The target is a glutaredoxin domain-containing protein from the plant order Caryophyllales, or possibly one domain of it. The binding site combines helical surfaces with loops, notably an aromatic-rich stretch near the C-terminus.

Target sequence: MDTLRPLVDEKPVVIFSRNNSDPVSHSMKQLFTSYGANPVVYELNQLPNRQEVENALDQVAVQTPSVPAIFIGGNFIGGANDVIGLQVRGELVQKLIDARAIWFWNRNQ

The starting binder is a 115-residue nanobody: QLQLVESGGGLVQAGGSMRLSCAASRNIRYFALGWHRQAPGKQRELVAKILGTYTDYADSVKGRFTISRDNTKNTVYLQMNSLKVEDTAVYYCAAQAPSDGETYWGQGTQVTVSS

Modelled complex:
Amino acid sequence: MDTLRPLVDEKPVVIFSRNNSDPVSHSMKQLFTSYGANPVVYELNQLPNRQEVENALDQVAVQTPSVPAIFIGGNFIGGANDVIGLQVRGELVQKLIDARAIWFWNRNQ
Amino acid sequence: QLQLVESGGGLVQAGGSMRLSCAASRNIRYFALGWHRQAPGKQRELVAKILGTYTDYADSVKGRFTISRDNTKNTVYLQMNSLKVEDTAVYYCAAQAPSDGETYWGQGTQVTVSS
Repeated sequence: MDTLRPLVDEKPVVIFSRNNSDPVSHSMKQLFTSYGANPVVYELNQLPNRQEVENALDQVAVQTPSVPAIFIGGNFIGGANDVIGLQVRGELVQKLIDARAIWFWNRNQ
Repeated sequence: QLQLVESGGGLVQAGGSMRLSCAASRNIRYFALGWHRQAPGKQRELVAKILGTYTDYADSVKGRFTISRDNTKNTVYLQMNSLKVEDTAVYYCAAQAPSDGETYWGQGTQVTVSS
């Protein structure tokens, strides 16, 4: 987990992908961008400490070790299906607001 | 760079309906859009907001007001039903760039609800 902390705290939305050809990771980046967020994407094949990062991701995602691995506000969300689940339940925008990933008025503004 | 112009305000009896429109000078597809209001002697408050398919409302208007938009016309609407005297205010259209928080305001349109 200490290995992930600097990476997942760098931006409000962080996506770990295997490489730049992964269509699921591209779709996730486009989804967050459509809400006005600016996700950072870490491609595991480009990381100098790839194995250490992969091991840390496996520990966080005990039952779902697949990429993409998505963090919002430094918290592990899961993969693409977990993000879509938040979207369907109407919870994704509030998580983006809480993480300061996007600007969107509060009721008292 | 983004200009917003409200229309549709005026005088309406309590229990009536009114639709506000807000014409934008350019594409609003990816903006957070909202309606705010300011009653005399009160602070400006958010009434309704929309981003993508997500909408939310102030508790005082929930069930009575509906925000919508037509991206092909660059227009935002506020449908106001079952109007009350306490809905009397100047209503402002707003657009906020979600990526950096830059906010654009219209000039406002007066809504007066008479008993």

Numbering runs sequentially along each chain, and residues belong to the binder unless labelled as the target's. All structures and outcomes here are computed, not measured, and real binding may differ.

Initially, CDR2 rests against target Tyr35, Val93, Phe104 and Trp105, while CDR3 follows target Ile102 through Trp105. Framework residues His36 and Leu46 also meet target Trp105, and Asp56 and Asp59 form salt bridges with target Arg107.

## Step 1: Asp100

The first mutation puts glutamate in place of Asp100, a CDR3 residue that grazes target Trp103. Predicted binding shows a loss relative to the starting design, which remains the current lead. The variant has no reliable pose, so contacts cannot explain the loss.

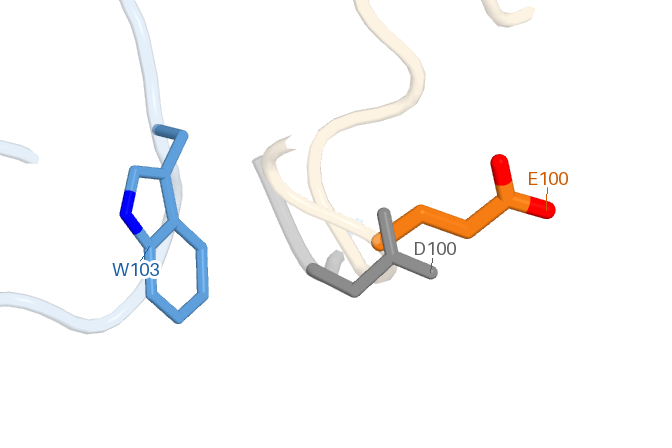
Glutamate (orange) in place of Asp100 (gray), overlaid on the earlier pose beside target Trp103 (blue). Throughout, dashed lines are the polar contacts of just the one model drawn; the text goes by what most predictions agree on, which may be fewer bonds.

## Step 2: Leu51 and Gly52

CDR2 takes isoleucine in place of Leu51, which contacts target Tyr35 and Phe104, and alanine in place of Gly52, which has no steady partner. This binder is predicted to outbind the current lead and replaces it.

Ile51 keeps both contacts and adds target Val93, while Ala52 reaches target Tyr35. Thr103 gains a hydrogen bond to target Trp105 as Lys49 loses its packing there. Together, the mutations probably cover the hydrophobic patch more fully.

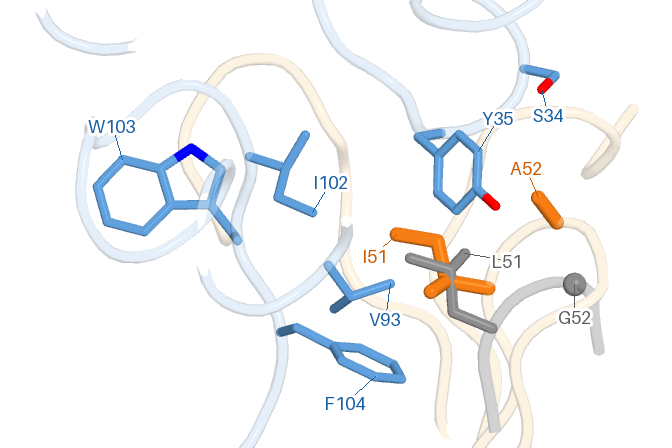
Isoleucine and alanine in place of Leu51 and Gly52, with target Tyr35, Val93 and Phe104.

## Step 3: Pro98

Glycine goes in place of CDR3's Pro98, which now lies against target Gly36. The modelled interface binds worse, so proline stays. Gly98 makes a backbone hydrogen bond with target Trp103, but Leu46 loses target Arg107. In this setting, the new bond apparently does not repay the lost packing.

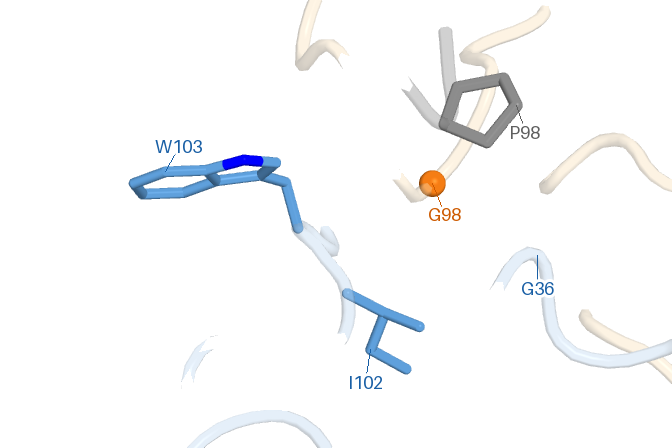
Glycine in place of Pro98, with target Gly36, Ile102 and Trp103.

## Step 4: Gln96, Pro98 and Gly101

CDR3 receives valine in place of Gln96, glycine in place of Pro98 and arginine in place of Gly101. Gln96 contacts target Trp103 and Trp105 and hydrogen-bonds to the target backbone, Pro98 meets target Gly36, and Gly101 skims target Trp103. The binder is expected to grip more tightly, and all three mutations carry forward.

Val96 keeps both tryptophan contacts without the hydrogen bonds. Gly98 bonds to the backbone of target Trp103, Arg101 lies against that residue, and Ser99 picks up target Ile102. Since Gly98 alone was a loss, the gain likely depends on one or both of its companions.

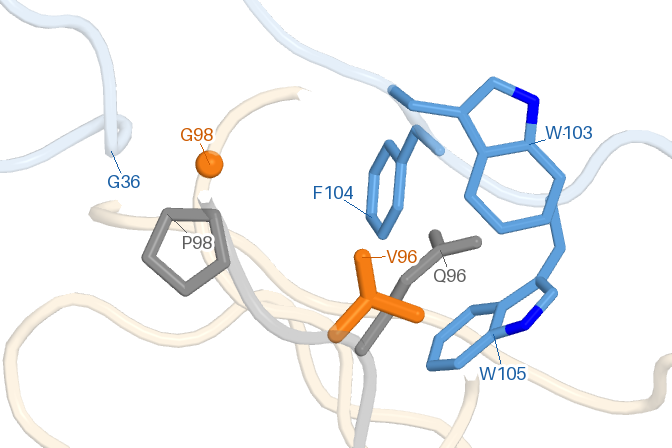
Valine and glycine in place of Gln96 and Pro98, with target Gly36, Trp103, Phe104 and Trp105.

## Step 5: Val96 and Arg101

Next come tryptophan in place of Val96 and isoleucine in place of Arg101. Both old residues contact target Trp103, and the valine also meets target Trp105. The prediction places this variant far below the current lead, with no dependable pose. A bulky ring may not fit beside the target's tryptophans, though losing arginine could also matter.

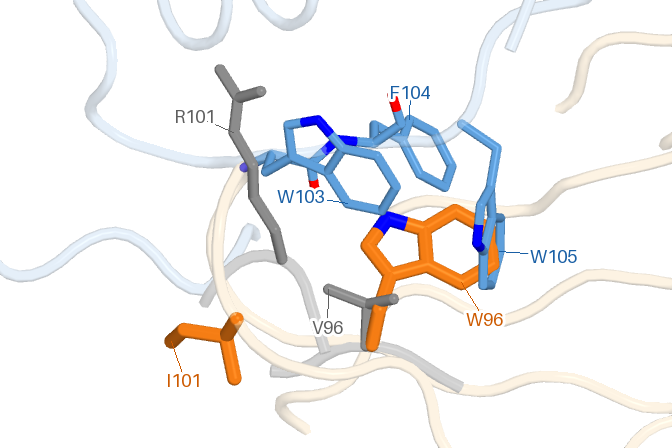
Tryptophan and isoleucine in place of Val96 and Arg101, overlaid on the earlier pose with target Trp103 through Trp105.

## Step 6: Lys49 and Ala95

This step tries arginine in place of Lys49 and lysine in place of Ala95. Lys49, in CDR2, lies along target Phe104 and Trp105 and hydrogen-bonds to the latter's backbone, while Ala95, in CDR3, only brushes that tryptophan. The computed result is a large loss in binding. No clear pose emerges, perhaps because larger, charged side chains disturb the fit around the aromatics.

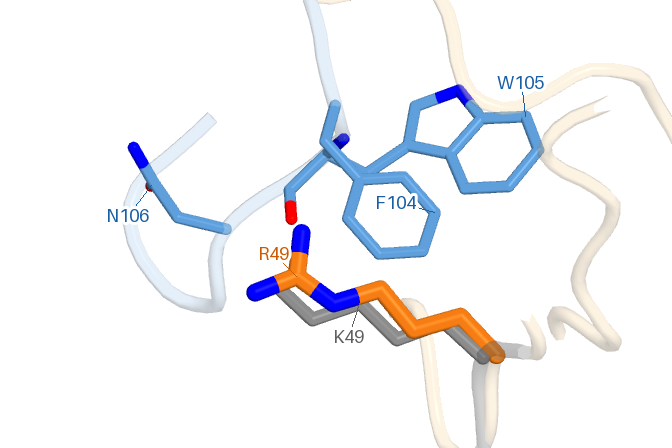
Arginine in place of Lys49, overlaid on the earlier pose with target Phe104, Trp105 and Asn106.

## Step 7: Ile51 and Asp100

Threonine goes in place of Ile51, which contacts target Tyr35 and Phe104, and glycine in place of Asp100, at the edge of target Trp103. The binder is predicted to underperform the current lead by a wide margin. Its pose is uncertain, but a smaller, polar threonine plausibly suits the aromatic patch poorly, and the glycine may contribute.

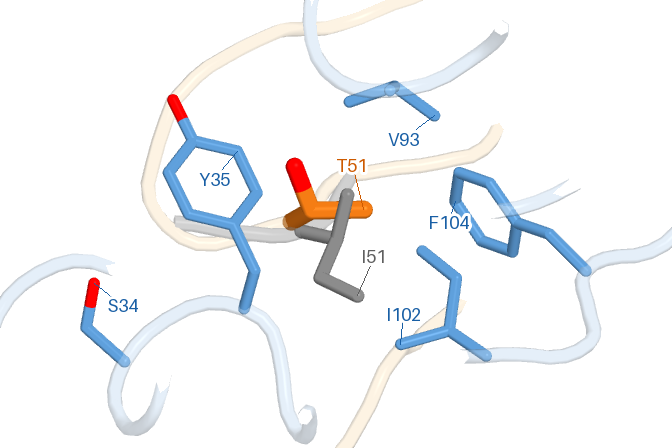
Threonine in place of Ile51, overlaid on the earlier pose with target Tyr35, Val93 and Phe104.

## Step 8: Ile28, Ile51 and Ala52

The mutations are valine in place of Ile28, leucine in place of Ile51 and glycine in place of Ala52. CDR1's Ile28 has no stable contact, Ile51 meets target Tyr35 and Phe104, and Ala52 meets target Ser34 and Tyr35. The modelled interface binds far worse.

Val28 stays unengaged and Leu51 keeps both aromatic partners, but Gly52 loses its contacts and Ser99 releases target Ile102. The missing alanine methyl is a likely cause, though it is not tested alone.

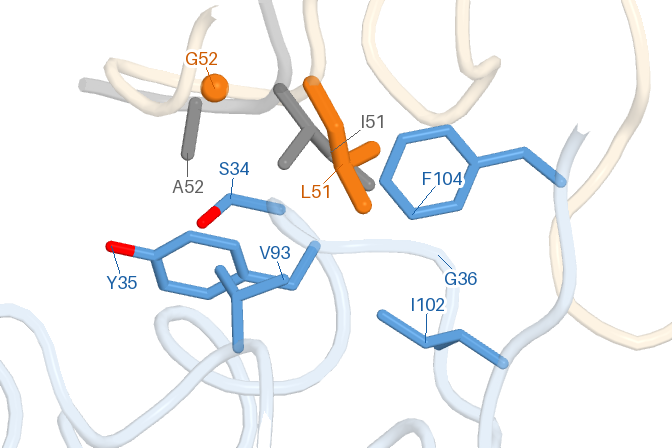
Leucine and glycine in place of Ile51 and Ala52, with target Ser34, Tyr35 and Phe104.

## Step 9: Tyr30 and Gly98

Leucine goes in place of CDR1's Tyr30, which rests on target Thr33 and Ser34, and histidine in place of Gly98, the backbone partner of target Trp103. The expected grip is looser than the current lead's.

Leu30 retains only target Thr33, His98 trades the hydrogen bond for a glancing contact with target Gly36, and Arg101 approaches the like-charged target Arg100. Any of these could contribute.

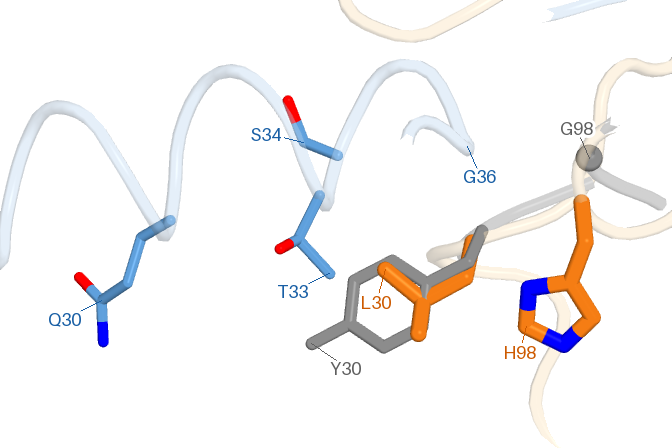
Leucine and histidine in place of Tyr30 and Gly98, with target Thr33, Ser34 and Gly36.

## Step 10: Asp100

Glycine in place of Asp100, which skims target Trp103, now comes alone. The prediction puts it below the current lead. Gly100 keeps that faint contact, but Ser99 loses target Ile102, suggesting that added flexibility unsettles this version of the loop.

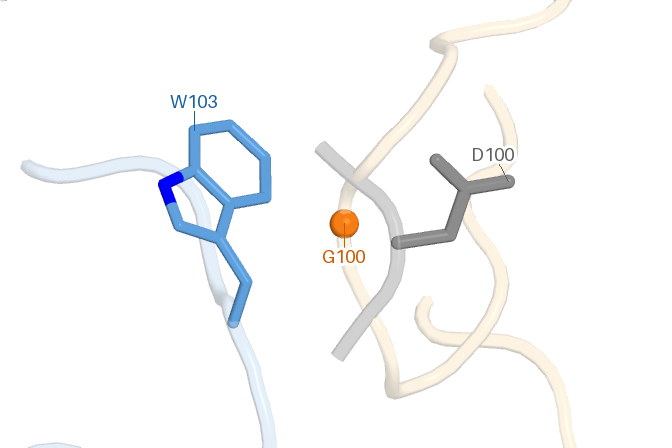
Glycine in place of Asp100, with target Trp103.

## Step 11: Gly98 and Ser99

CDR3 takes glutamate in place of Gly98, which bonds to target Trp103, and tyrosine in place of Ser99, which contacts target Ile102. Predicted binding shows a large loss, and no trustworthy pose is found. Two large side chains may keep the loop from approaching the target backbone.

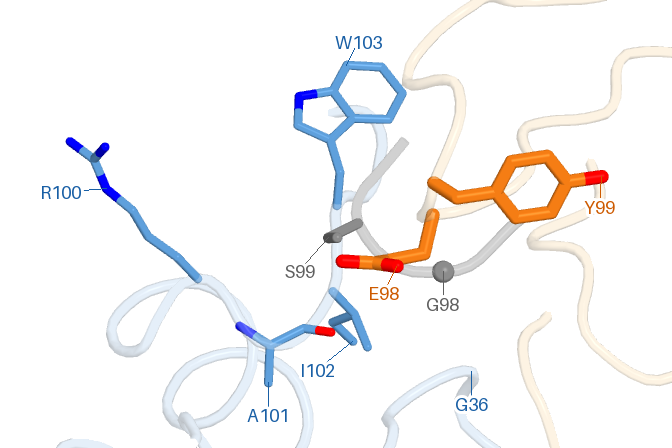
Glutamate and tyrosine in place of Gly98 and Ser99, overlaid on the earlier pose with target Gly36, Ile102 and Trp103.

## Step 12: Gly34

Serine goes in place of Gly34, a CDR1 residue just within reach of target Trp105. The binder is predicted to underperform the current lead. Ser34 packs against that tryptophan, but Thr103 loses its hydrogen bond to it, so even a small side chain may nudge the ring out of position.

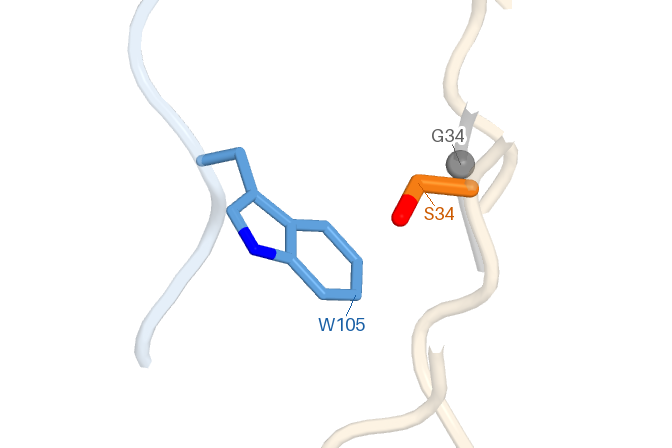
Serine in place of Gly34, with target Trp105.

## Step 13: Ala97

CDR3 receives tyrosine in place of Ala97, which has no consistent target contact. The modelled interface binds better, making this the current lead. Tyr97 only grazes target Gly36, so the contacts leave the gain largely unexplained.

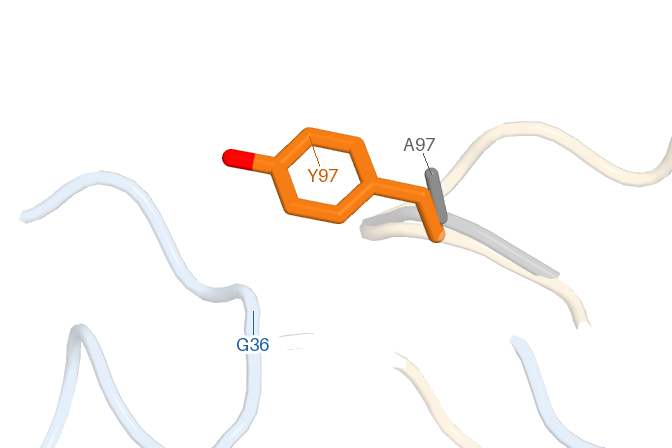
Tyrosine in place of Ala97, with target Gly36.

## Step 14: Asp100

With Tyr97 present, glycine again goes in place of Asp100, still on the fringe of target Trp103. The binder is expected to grip about as tightly as the current lead, which is kept. The faint contact persists and nothing is lost elsewhere, so glycine's cost seems to depend on the surrounding loop.

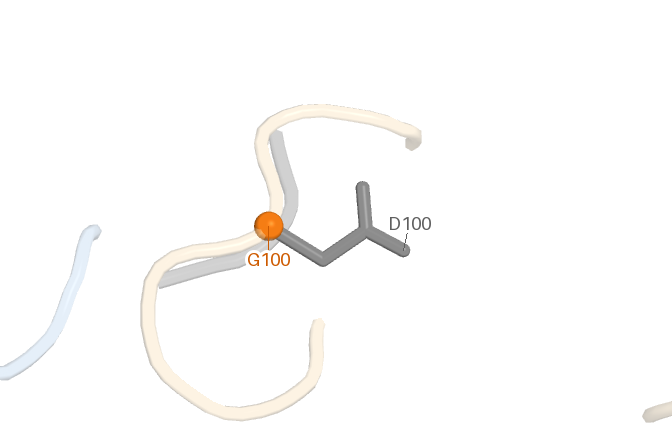
Glycine in place of Asp100, with no target residue near enough to draw.

## Step 15: Ala32

Glycine goes in place of CDR1's Ala32, which sits against target Phe104. The prediction places it above the current lead, and it carries forward.

Gly32 only brushes target Phe104 and Trp105, while Val96 gains contact with that phenylalanine and Tyr54 loses it. Removing the methyl may let the ring settle toward CDR3.

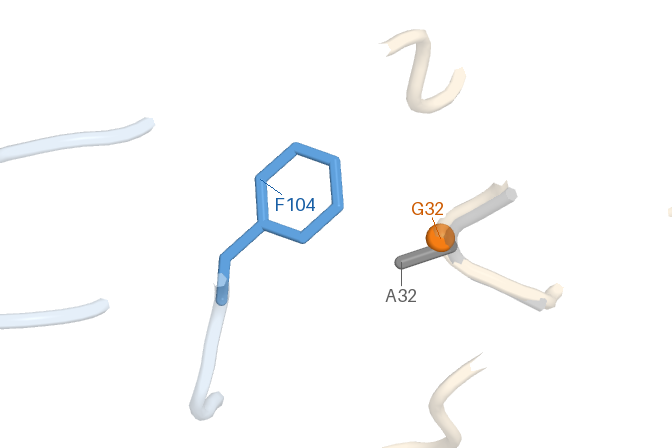
Glycine in place of Ala32, with target Phe104.

## Step 16: Tyr30, Leu33 and Asp100

This step combines glutamate in place of Tyr30, valine in place of Leu33 and tyrosine in place of Asp100. Tyr30 covers target Thr33 and Ser34, Leu33 skims target Phe104 and Trp105, and Asp100 grazes target Trp103. Computed binding shows a loss relative to the current lead.

Glu30 keeps only target Thr33, Val33 changes little, and Tyr100 brushes target Asn38. Ser99 gains hydrogen bonding to target Gly36, but target Trp105 loses its packing with Lys49 and Thr103 and its bond to the latter, which probably outweighs that gain.

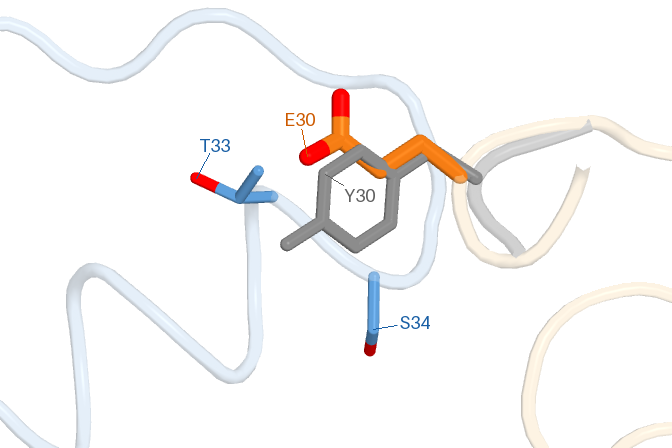
Glutamate in place of Tyr30, with target Thr33 and Ser34.

## Step 17: Lys49

Phenylalanine goes in place of Lys49, which contacts target Phe104 and Trp105 and bonds to the target backbone. The binder is predicted to underperform the current lead. Phe49 keeps both aromatic contacts but cannot supply the hydrogen bond, and Ile51 loses target Val93. Lysine likely suits this spot by offering both a hydrocarbon stem and a polar tip.

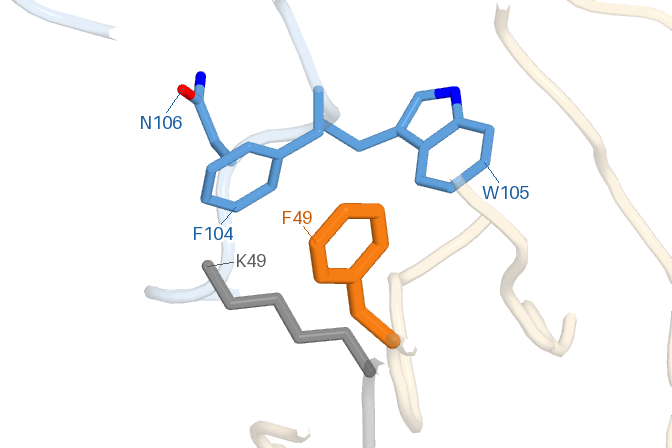
Phenylalanine in place of Lys49, with target Phe104, Trp105 and Asn106.

## Step 18: Gly34

Aspartate goes in place of Gly34, which lightly touches target Trp105. The modelled interface binds far worse, with no reliable pose. As with serine, space seems limited, and burying a charge would add a further cost.

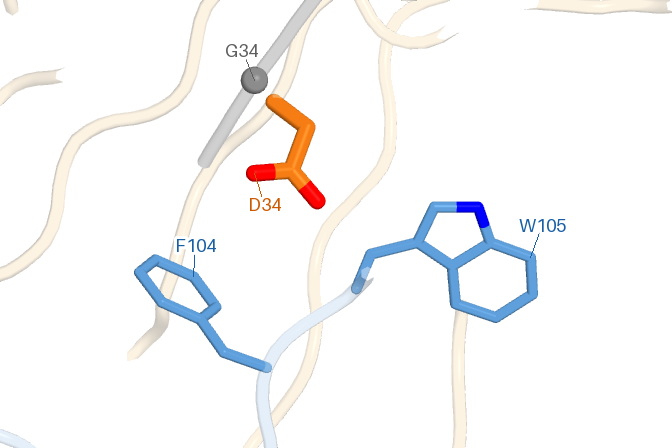
Aspartate in place of Gly34, overlaid on the earlier pose with target Phe104 and Trp105.

## What this target wants

The best design overall comes from step 15: QLQLVESGGGLVQAGGSMRLSCAASRNIRYFGLGWHRQAPGKQRELVAKIIATYTDYADSVKGRFTISRDNTKNTVYLQMNSLKVEDTAVYYCAAVYGSDRETYWGQGTQVTVSS

It carries Gly32, Ile51, Ala52, Val96, Tyr97, Gly98 and Arg101. Its interface is confidently modelled, and it is predicted to bind far better than the starting nanobody.

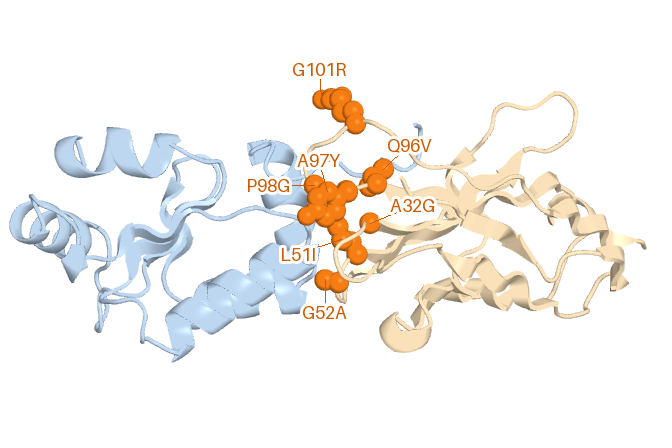
The final complex, with the target pale blue, the binder pale orange and side chains that differ from the start as orange spheres.

The predictions favor a binder that accommodates target Trp103, Phe104 and Trp105. A compact, hydrophobic Val96 touches all three, and glycines at binder positions 32 and 34 appear to leave room for the rings. His36, Leu46 and Ala94 surround target Trp105, with Lys49 and Thr103 adding hydrogen bonds. Along CDR3, Gly98 and Arg101 hold target Trp103, a small Ser99 meets target Ile102, and Tyr97 is favored for unclear reasons.

Beside this core, the favored design sets nonpolar Ile51 and Ala52 against target Tyr35, aromatic Tyr30 across target Thr33 and Ser34, and Tyr54 on target Gly90 and Val93. Acidic Asp56 and Asp59 pair with target Arg107.

The predictions argue against adding a side chain at binder position 34, giving up Lys49's hydrogen bond or lengthening Asp100 to glutamate. Less certainly, because these mutations come in combinations, they also disfavor bulk at positions 96, 98 and 99, a polar residue at 51, glycine at 52 and loss of the ring at 30.